An exposed β-strand edge asks a binder for backbone hydrogen bonds, while the side chains around it ask for both nonpolar cover and partners for their charges. This site on coenzyme PQQ synthesis protein D from Actinomycetes poses all these demands at once. The structures and effects described here come from computational prediction, and real binding may differ.

Target sequence: MKLRADDLTWREIDSELVVLDLRSSTYLTTNASATFLMKQLAVEKSAAELTDALMNQFAISQTDAERDVRAFVDDLDRRGLLVHS

Starting minibinder, 94 residues: SPDEEAVALISGVLERMESMDVAESREYLKEVMEEEGLTPDELFTVAARYLLVSAKKAIAEAGLEGSDDGFHEGVYPPLVKRITLIMLDLEANQ

Computed backbone of the complex, before any changes:
């Protein structure tokens, strides 16, 4: 999975992300952990790769990281921000 | 502060653009970039900061501070979208 390339752009401002969806004319701001995961998705990643990255960055358990990644991915999917391969 | 500077510049730009079409906006934004010494990427970044400041104000006014999903969504103004599209086009044509 990766972030949609078309009609989507972002800028990082003071360790937060401002994501602009030009298709829907909406914006999304993200906190530090969501910003970290969003930046991972600039290229193709699996859920397992996102889980490993989150565990390494925030020193949390695999169970907690898997839950957080699932919620994050489901949220982005609902917003139409992901492309699955 | 960078936040106050972004609000001041972008608010003035948006006010001027209310009476402009896309072509007029493009020429006006080139003048703004020259006057401020900004590249298209830098002006886009200033516009993004403006949105972030506006989002934080909207969050505070709605009482949503500390929302636990790490996301905040809003509808961005059509003229900010126009700035974004013009800056992306200028970057692509460099």
């Amino acid at each position: 999975m990766k972030l949609r390339a078309d009609d989507l752009t972002w800028r990082e401002i003071d360790s937060e992300l401002v994501v602009l969806d030009l298709r829907s004319s909406t914006y999304l701001t993200t906190n530090a952990s969501a910003t970290f995961l969003m930046k991972q998705l600039a290229v193709e990643k699996s859920a397992a790769e996102l889980t490993d990255a989150l565990m390494n960055q925030f020193a949390i358990s695999q169970t907690d990281a898997e839950r957080d990644v699932r919620a994050f991915v489901d949220d982005l999917d609902r917003r139409g921000l992901l492309v699955h391969s | 502060s960078p936040d106050e500077e972004a609000v001041a510049l972008i608010s003035g730009v948006l006010e001027r653009m209310e009476s402009m079409d896309v072509a007029e906006s493009r020429e006006y934004l080139k003048e703004v970039m020259e006057e401020e010494g900004l590249t298209p990427d830098e002006l886009f970044t200033v516009a993004a900061r403006y949105l972030l400041v506006s989002a934080k104000k909207a969050i505070a006014e709605a009482g949503l501070e500390g929302s636990d999903d790490g996301f905040h969504e809003g509808v961005y103004p059509p003229l900010v979208k126009r700035i974004t599209l013009i800056m992306l086009d200028l970057e692509a044509n460099q």

The binder's strand pairs with the target backbone at Y27 and T29. Its third helix lies across target R11, I13, V18 and L20, and its fourth reaches target L22. Each trial modifies the parent sequence, meaning the best design so far, and is compared with it. Residues belong to the binder unless marked as the target's.

## Trial 1: A48R and R49E

With A48R and R49E in the third helix, predicted affinity falls sharply. In the parent sequence, A48 rests against target R11, while R49 covers target I13 and forms a salt bridge with target D14. The variant cannot be placed reliably. Repulsion is a plausible cause, since each substitution would bring like charges together. Neither is kept.

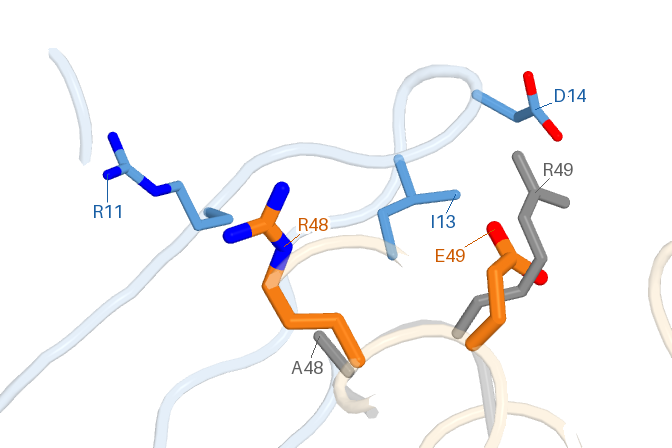
A48R and R49E beside target R11, I13 and D14, with old side chains in gray, new ones in orange and target residues in blue. Dashes in these pictures mark polar contacts in a single prediction; the text follows the consensus of the predictions, so the two can differ.

## Trial 2: G74F

G74F, in the strand, is predicted to be advantageous. Glycine offers only a backbone hydrogen bond to target Y27. Phenylalanine keeps it and lays a ring against target Y27 and T29, while F71 gains contact with target M38. The added burial probably helps, as may the greater preference of phenylalanine for strands. G74F joins the parent sequence.

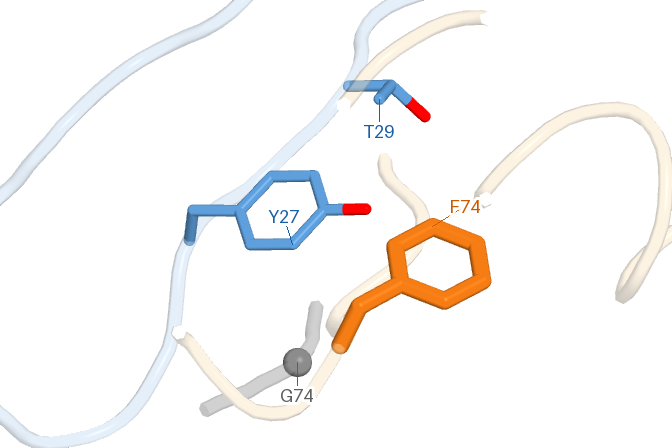
G74F with target Y27 and T29.

## Trial 3: L52Y and H72F

L52Y in the third helix comes with H72F in the strand, and predicted affinity rises. Like leucine, Y52 touches target I13, E16 and V18, but it trades target T29 for D14 and hydrogen-bonds to target E16. Tyrosine seems suited to this partly nonpolar, partly acidic patch. Position 72 keeps its backbone bond to target T29. This trial cannot divide the credit, and both substitutions are carried forward.

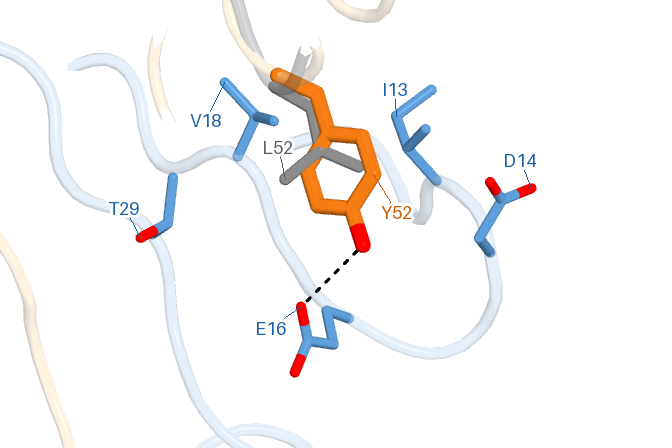
L52Y among target I13, D14, E16, V18 and T29.

## Trial 4: D3K and F74W

D3K and F74W leave predicted affinity about the same. In the first helix, K3 replaces a like-charge approach to target D14 with a salt bridge, but R49 loses its own bridge there, so the aspartate may simply change partners. W74 adds contact with target L28 and a hydrogen bond to target T29, without net benefit for the pair. The parent sequence stands.

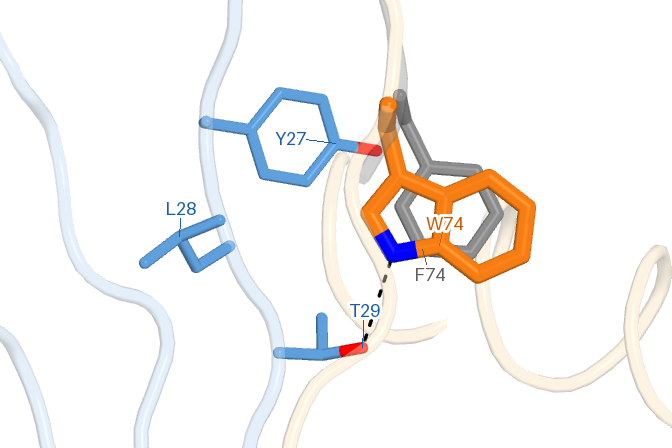
F74W with target Y27, L28 and T29.

## Trial 5: F71Y and T84F

The variant carrying F71Y and T84F is predicted to bind worse. F71 occupies a largely nonpolar pocket between the target's strand and helices, lined by target L28, M38, F72 and L76. Tyrosine loses the contact with target M38, and its hydroxyl may be costly to bury. In the fourth helix, F84 meets target L20 and L22, where threonine only grazes the former. Either substitution could be responsible, and both are dropped.

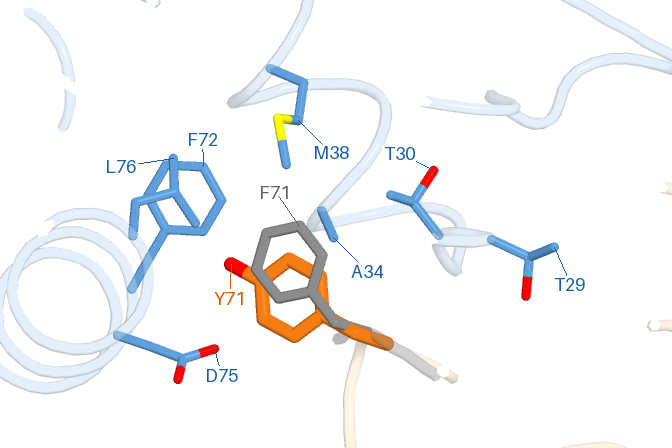
F71Y among target T29, T30, A34, M38, F72, D75 and L76.

## Trial 6: F44Y and I59M

F44Y and I59M, both in the third helix, are predicted to be tolerated, with no clear gain. Y44 retains the ring's contacts with target T9, R11 and L20, adding hydrogen bonds to target T9 and the backbone of target W10. These may merely replace bonds to water. Position 59 only skims target T29 with either side chain. Neither is adopted.

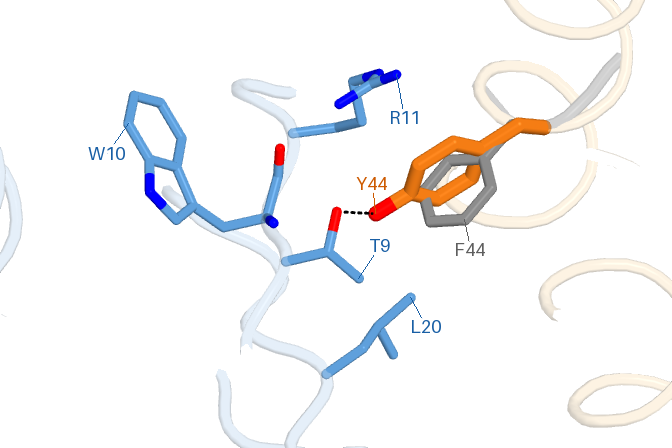
F44Y with target T9, W10, R11 and L20.

## Trial 7: T45G and R49M

Combining T45G with R49M greatly decreases predicted affinity. The substitutions remove the side chains that hydrogen-bond to target R11 and form a salt bridge with target D14, respectively. Glycine may also loosen the third helix. No dependable model of the complex emerges, so these explanations rest on the parent sequence, which is retained.

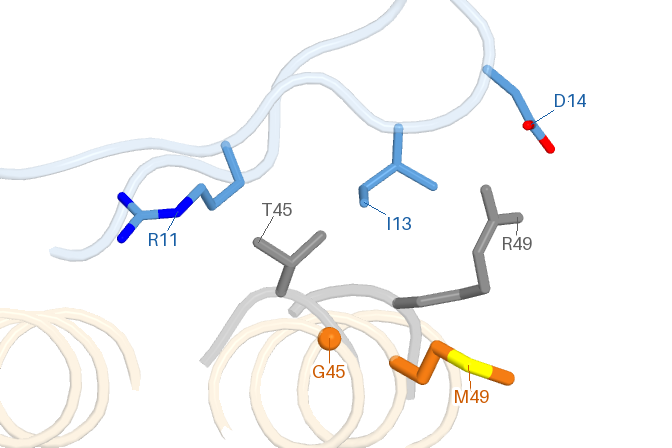
T45G and R49M laid onto the parent's pose, near target R11, I13 and D14.

## Trial 8: L51K and D68S

L51K with D68S is predicted to be severely damaging. L51 lies against target V18 and Y27. Lysine keeps those contacts and reaches target L20, but putting a charge among such side chains probably carries a desolvation cost. K81 also loses its hold on target L22. Loop position 68 remains marginal to target N31, making L51K the likelier cause, though it is not isolated. Both are discarded.

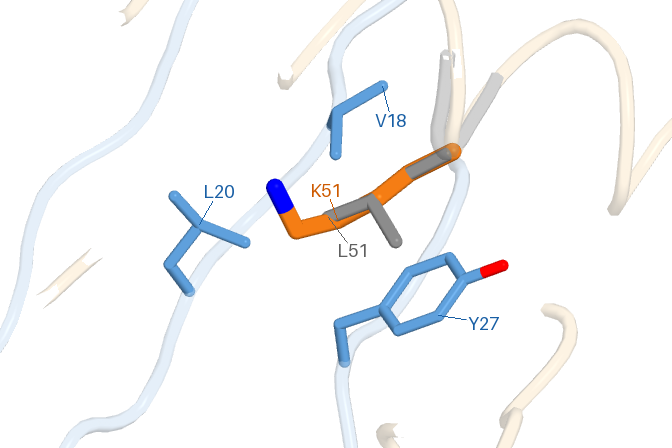
L51K against target V18, L20 and Y27.

## Trial 9: D3A and F44V

When D3A accompanies F44V, predicted affinity falls steeply, and the binder's placement becomes uncertain. Removing a negative charge near target D14 should be harmless electrostatically, so suspicion rests on V44. Valine is a poor helix former and probably too short to span target T9, R11 and L20 as phenylalanine does. The parent sequence is unchanged.

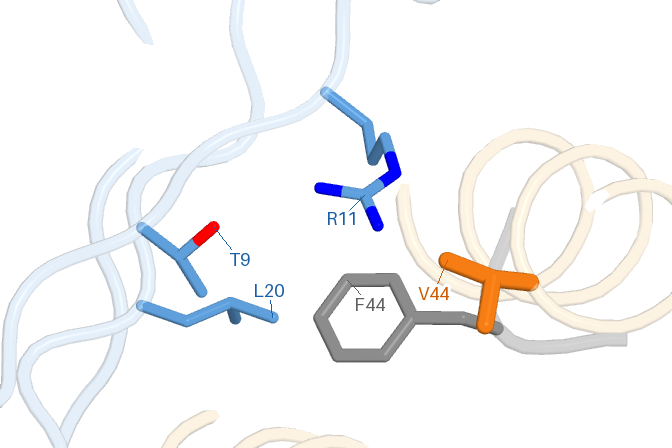
F44V laid onto the parent's pose, beside target T9, R11 and L20.

## Trial 10: F44E and F74Y

F44E and F74Y together make little difference to predicted affinity. E44 gives up target T9 and L20 but stays against target R11 and forms a salt bridge with it, which may compensate for the lost ring. Y74 keeps its backbone bond and side-chain contact with target Y27 while losing target T29. Neither is carried forward.

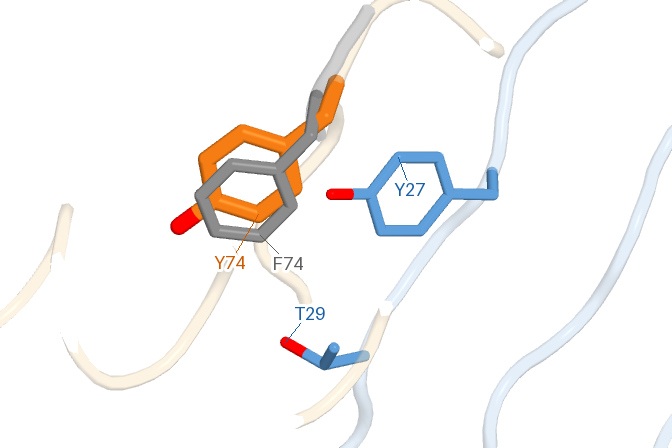
F74Y with target Y27 and T29.

## Trial 11: Y52I and E73L

With Y52I and E73L, the design is predicted to bind far worse. I52 loses the hydrogen bond to target E16 and the contact with target D14. In the strand, L73 still touches target T26 and L28, but cannot reproduce glutamate's hydrogen bond to target T26 or its salt bridge with target R79. Nonpolar contact seems a poor replacement at one or both positions, and the pair is rejected.

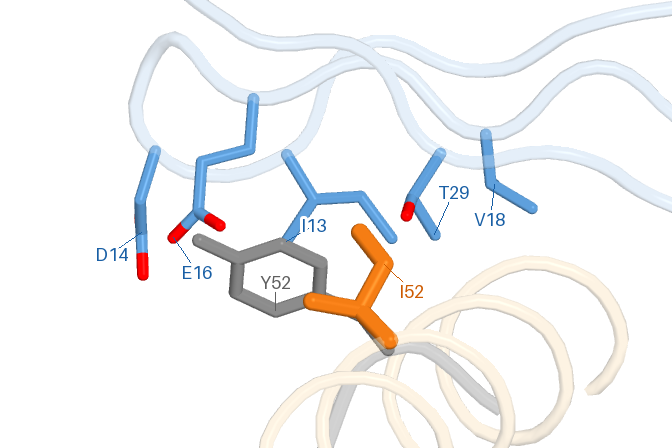
Y52I among target I13, D14, E16, V18 and T29.

## Trial 12: F44E and F72N

Pairing F44E with F72N holds predicted affinity roughly level. E44 again exchanges broad contact for a salt bridge with target R11. N72 preserves the backbone bond to target T29, suggesting that this position works through its main chain. The parent sequence stays.

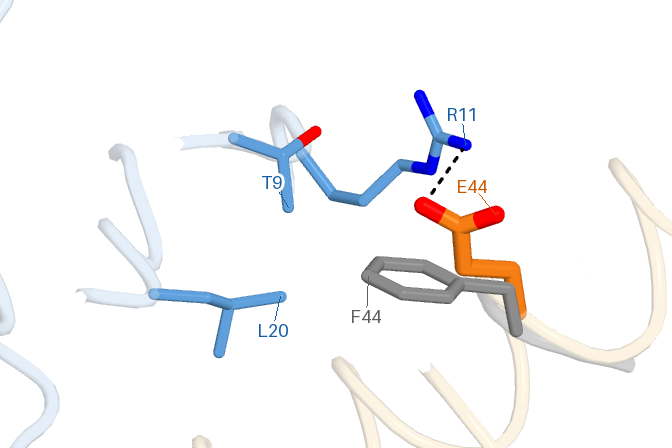
F44E with target T9, R11 and L20.

## Trial 13: F44Y

On its own, F44Y is predicted to be tolerated but brings no advantage. The hydrogen bonds to target T9 and the target's W10 backbone reappear, so I59M was probably not masking a benefit in trial 6. A new hydrogen bond need not repay the cost of removing water from its partners. F44 remains.

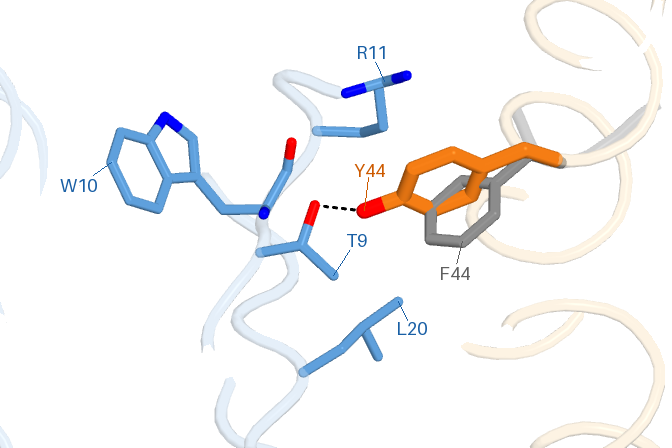
F44Y beside target T9, W10, R11 and L20.

## Trial 14: A55V and V75L

A55V and V75L produce a large decrease in predicted affinity. A55 sits against target Y27, and valine extends to target T29. Meanwhile F74 loses target T29, and L51 loses its backbone hydrogen bond to target Y27. The branched side chain may crowd the junction of helix and strand. Position 75 hardly engages target S25, T26 or Y27 either way, though it could still contribute. Neither substitution is kept.

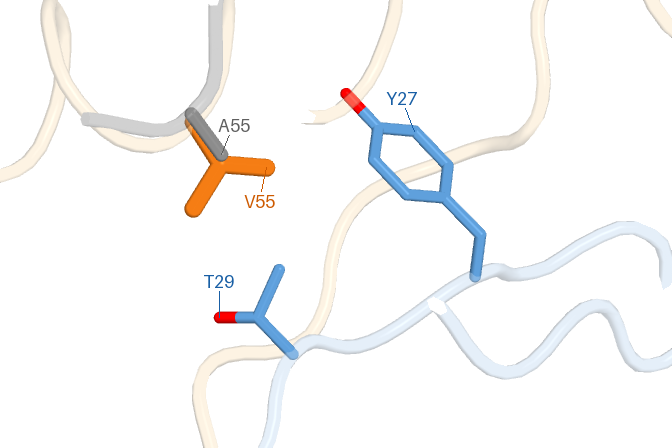
A55V with target Y27 and T29.

## Trial 15: Y52Q and F74H

After Y52Q and F74H, predicted affinity is essentially unchanged. Q52 touches target I13 and V18 and hydrogen-bonds to the backbone of target I13, although K56 loses its salt bridge with target E16. H74 keeps a ring against target Y27 and T29 and hydrogen-bonds to the latter. Gains and losses may balance, and the parent sequence is retained.

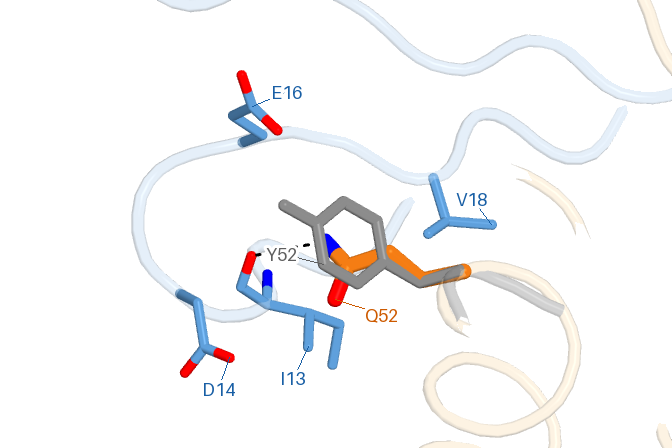
Y52Q among target I13, D14, E16 and V18.

## Trial 16: F72H

F72H restores the starting residue, and the variant is predicted to bind about equally well. The backbone bond to target T29 persists, as it does with asparagine. Because this variant keeps Y52 without F72, it points to L52Y as the source of the gain in trial 3. The parent sequence keeps F72.

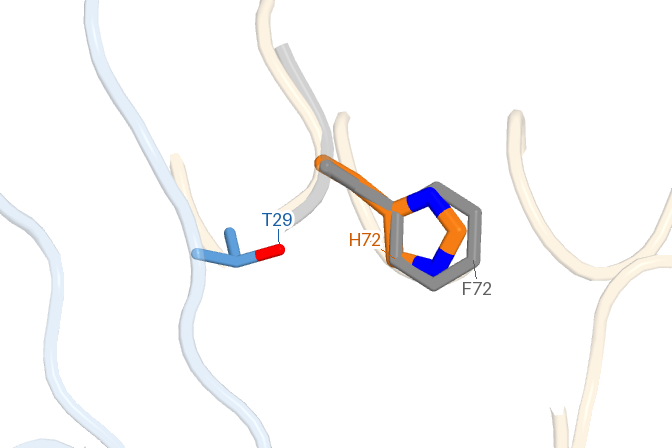
F72H beside target T29.

## Trial 17: G70F and V75P

G70F in the loop and V75P at the end of the strand together increase predicted affinity. F70 keeps glycine's backbone bond to target N31 and adds a ring against A34, D68, A71 and F72 of the target's helices. The binder's D68 also gains a backbone hydrogen bond to target N31. P75 makes little contact but might stiffen the chain. The new burial is an attractive explanation, although neither substitution is tested alone. Both are kept.

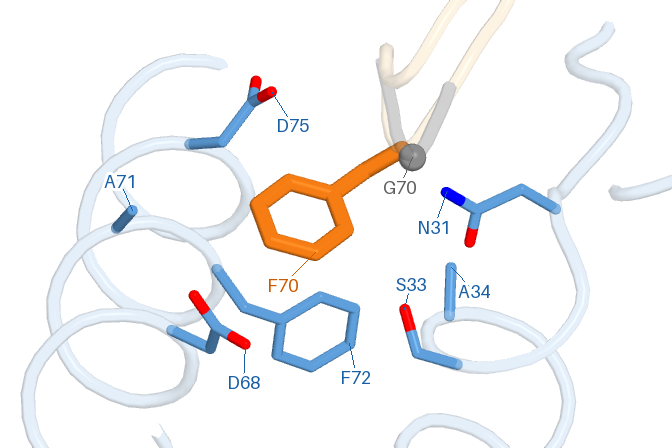
G70F among target N31, S33, A34, D68, A71, F72 and D75.

## What the target asks of a binder

The best design carries L52Y, G70F, H72F, G74F and V75P, and is predicted to bind far better than the start, with a confidently modelled interface.

Final sequence: SPDEEAVALISGVLERMESMDVAESREYLKEVMEEEGLTPDELFTVAARYLYVSAKKAIAEAGLEGSDDFFFEFPYPPLVKRITLIMLDLEANQ

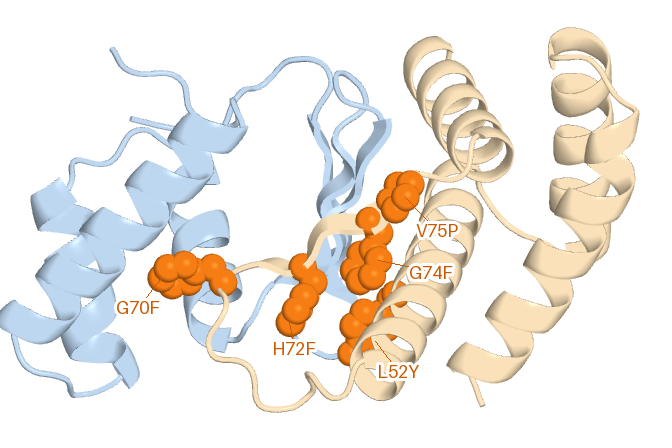
The final complex, with the target in pale blue, the binder in pale orange and side chains that differ from the start as orange spheres.

The predictions favor a binder whose backbone at positions 70, 72, 74 and 76 pairs with target N31, T29, Y27 and S25, with rings covering the adjacent surface. The clearest case is position 74, where phenylalanine improves on glycine and other rings appear acceptable. Phenylalanine also seems suited to positions 70 and 71, facing the target's helices, whereas the side chain at 72 matters little among those tried.

On the third helix, the predictions favor nonpolar L51, small A55, and a residue at 52 that combines nonpolar contact with hydrogen bonding, as tyrosine does. Position 44 accepts an aromatic ring or a glutamate that pairs with target R11. The favored designs also keep T45, R49 and E73 as polar partners for target R11, D14 and R79.

The cautions come from paired substitutions and are less certain. The predictions argue against stripping away those polar partners, introducing like charges beside target R11 or D14, placing a charge at 51 or a hydroxyl at 71, and using β-branched side chains at 44, 52 or 55.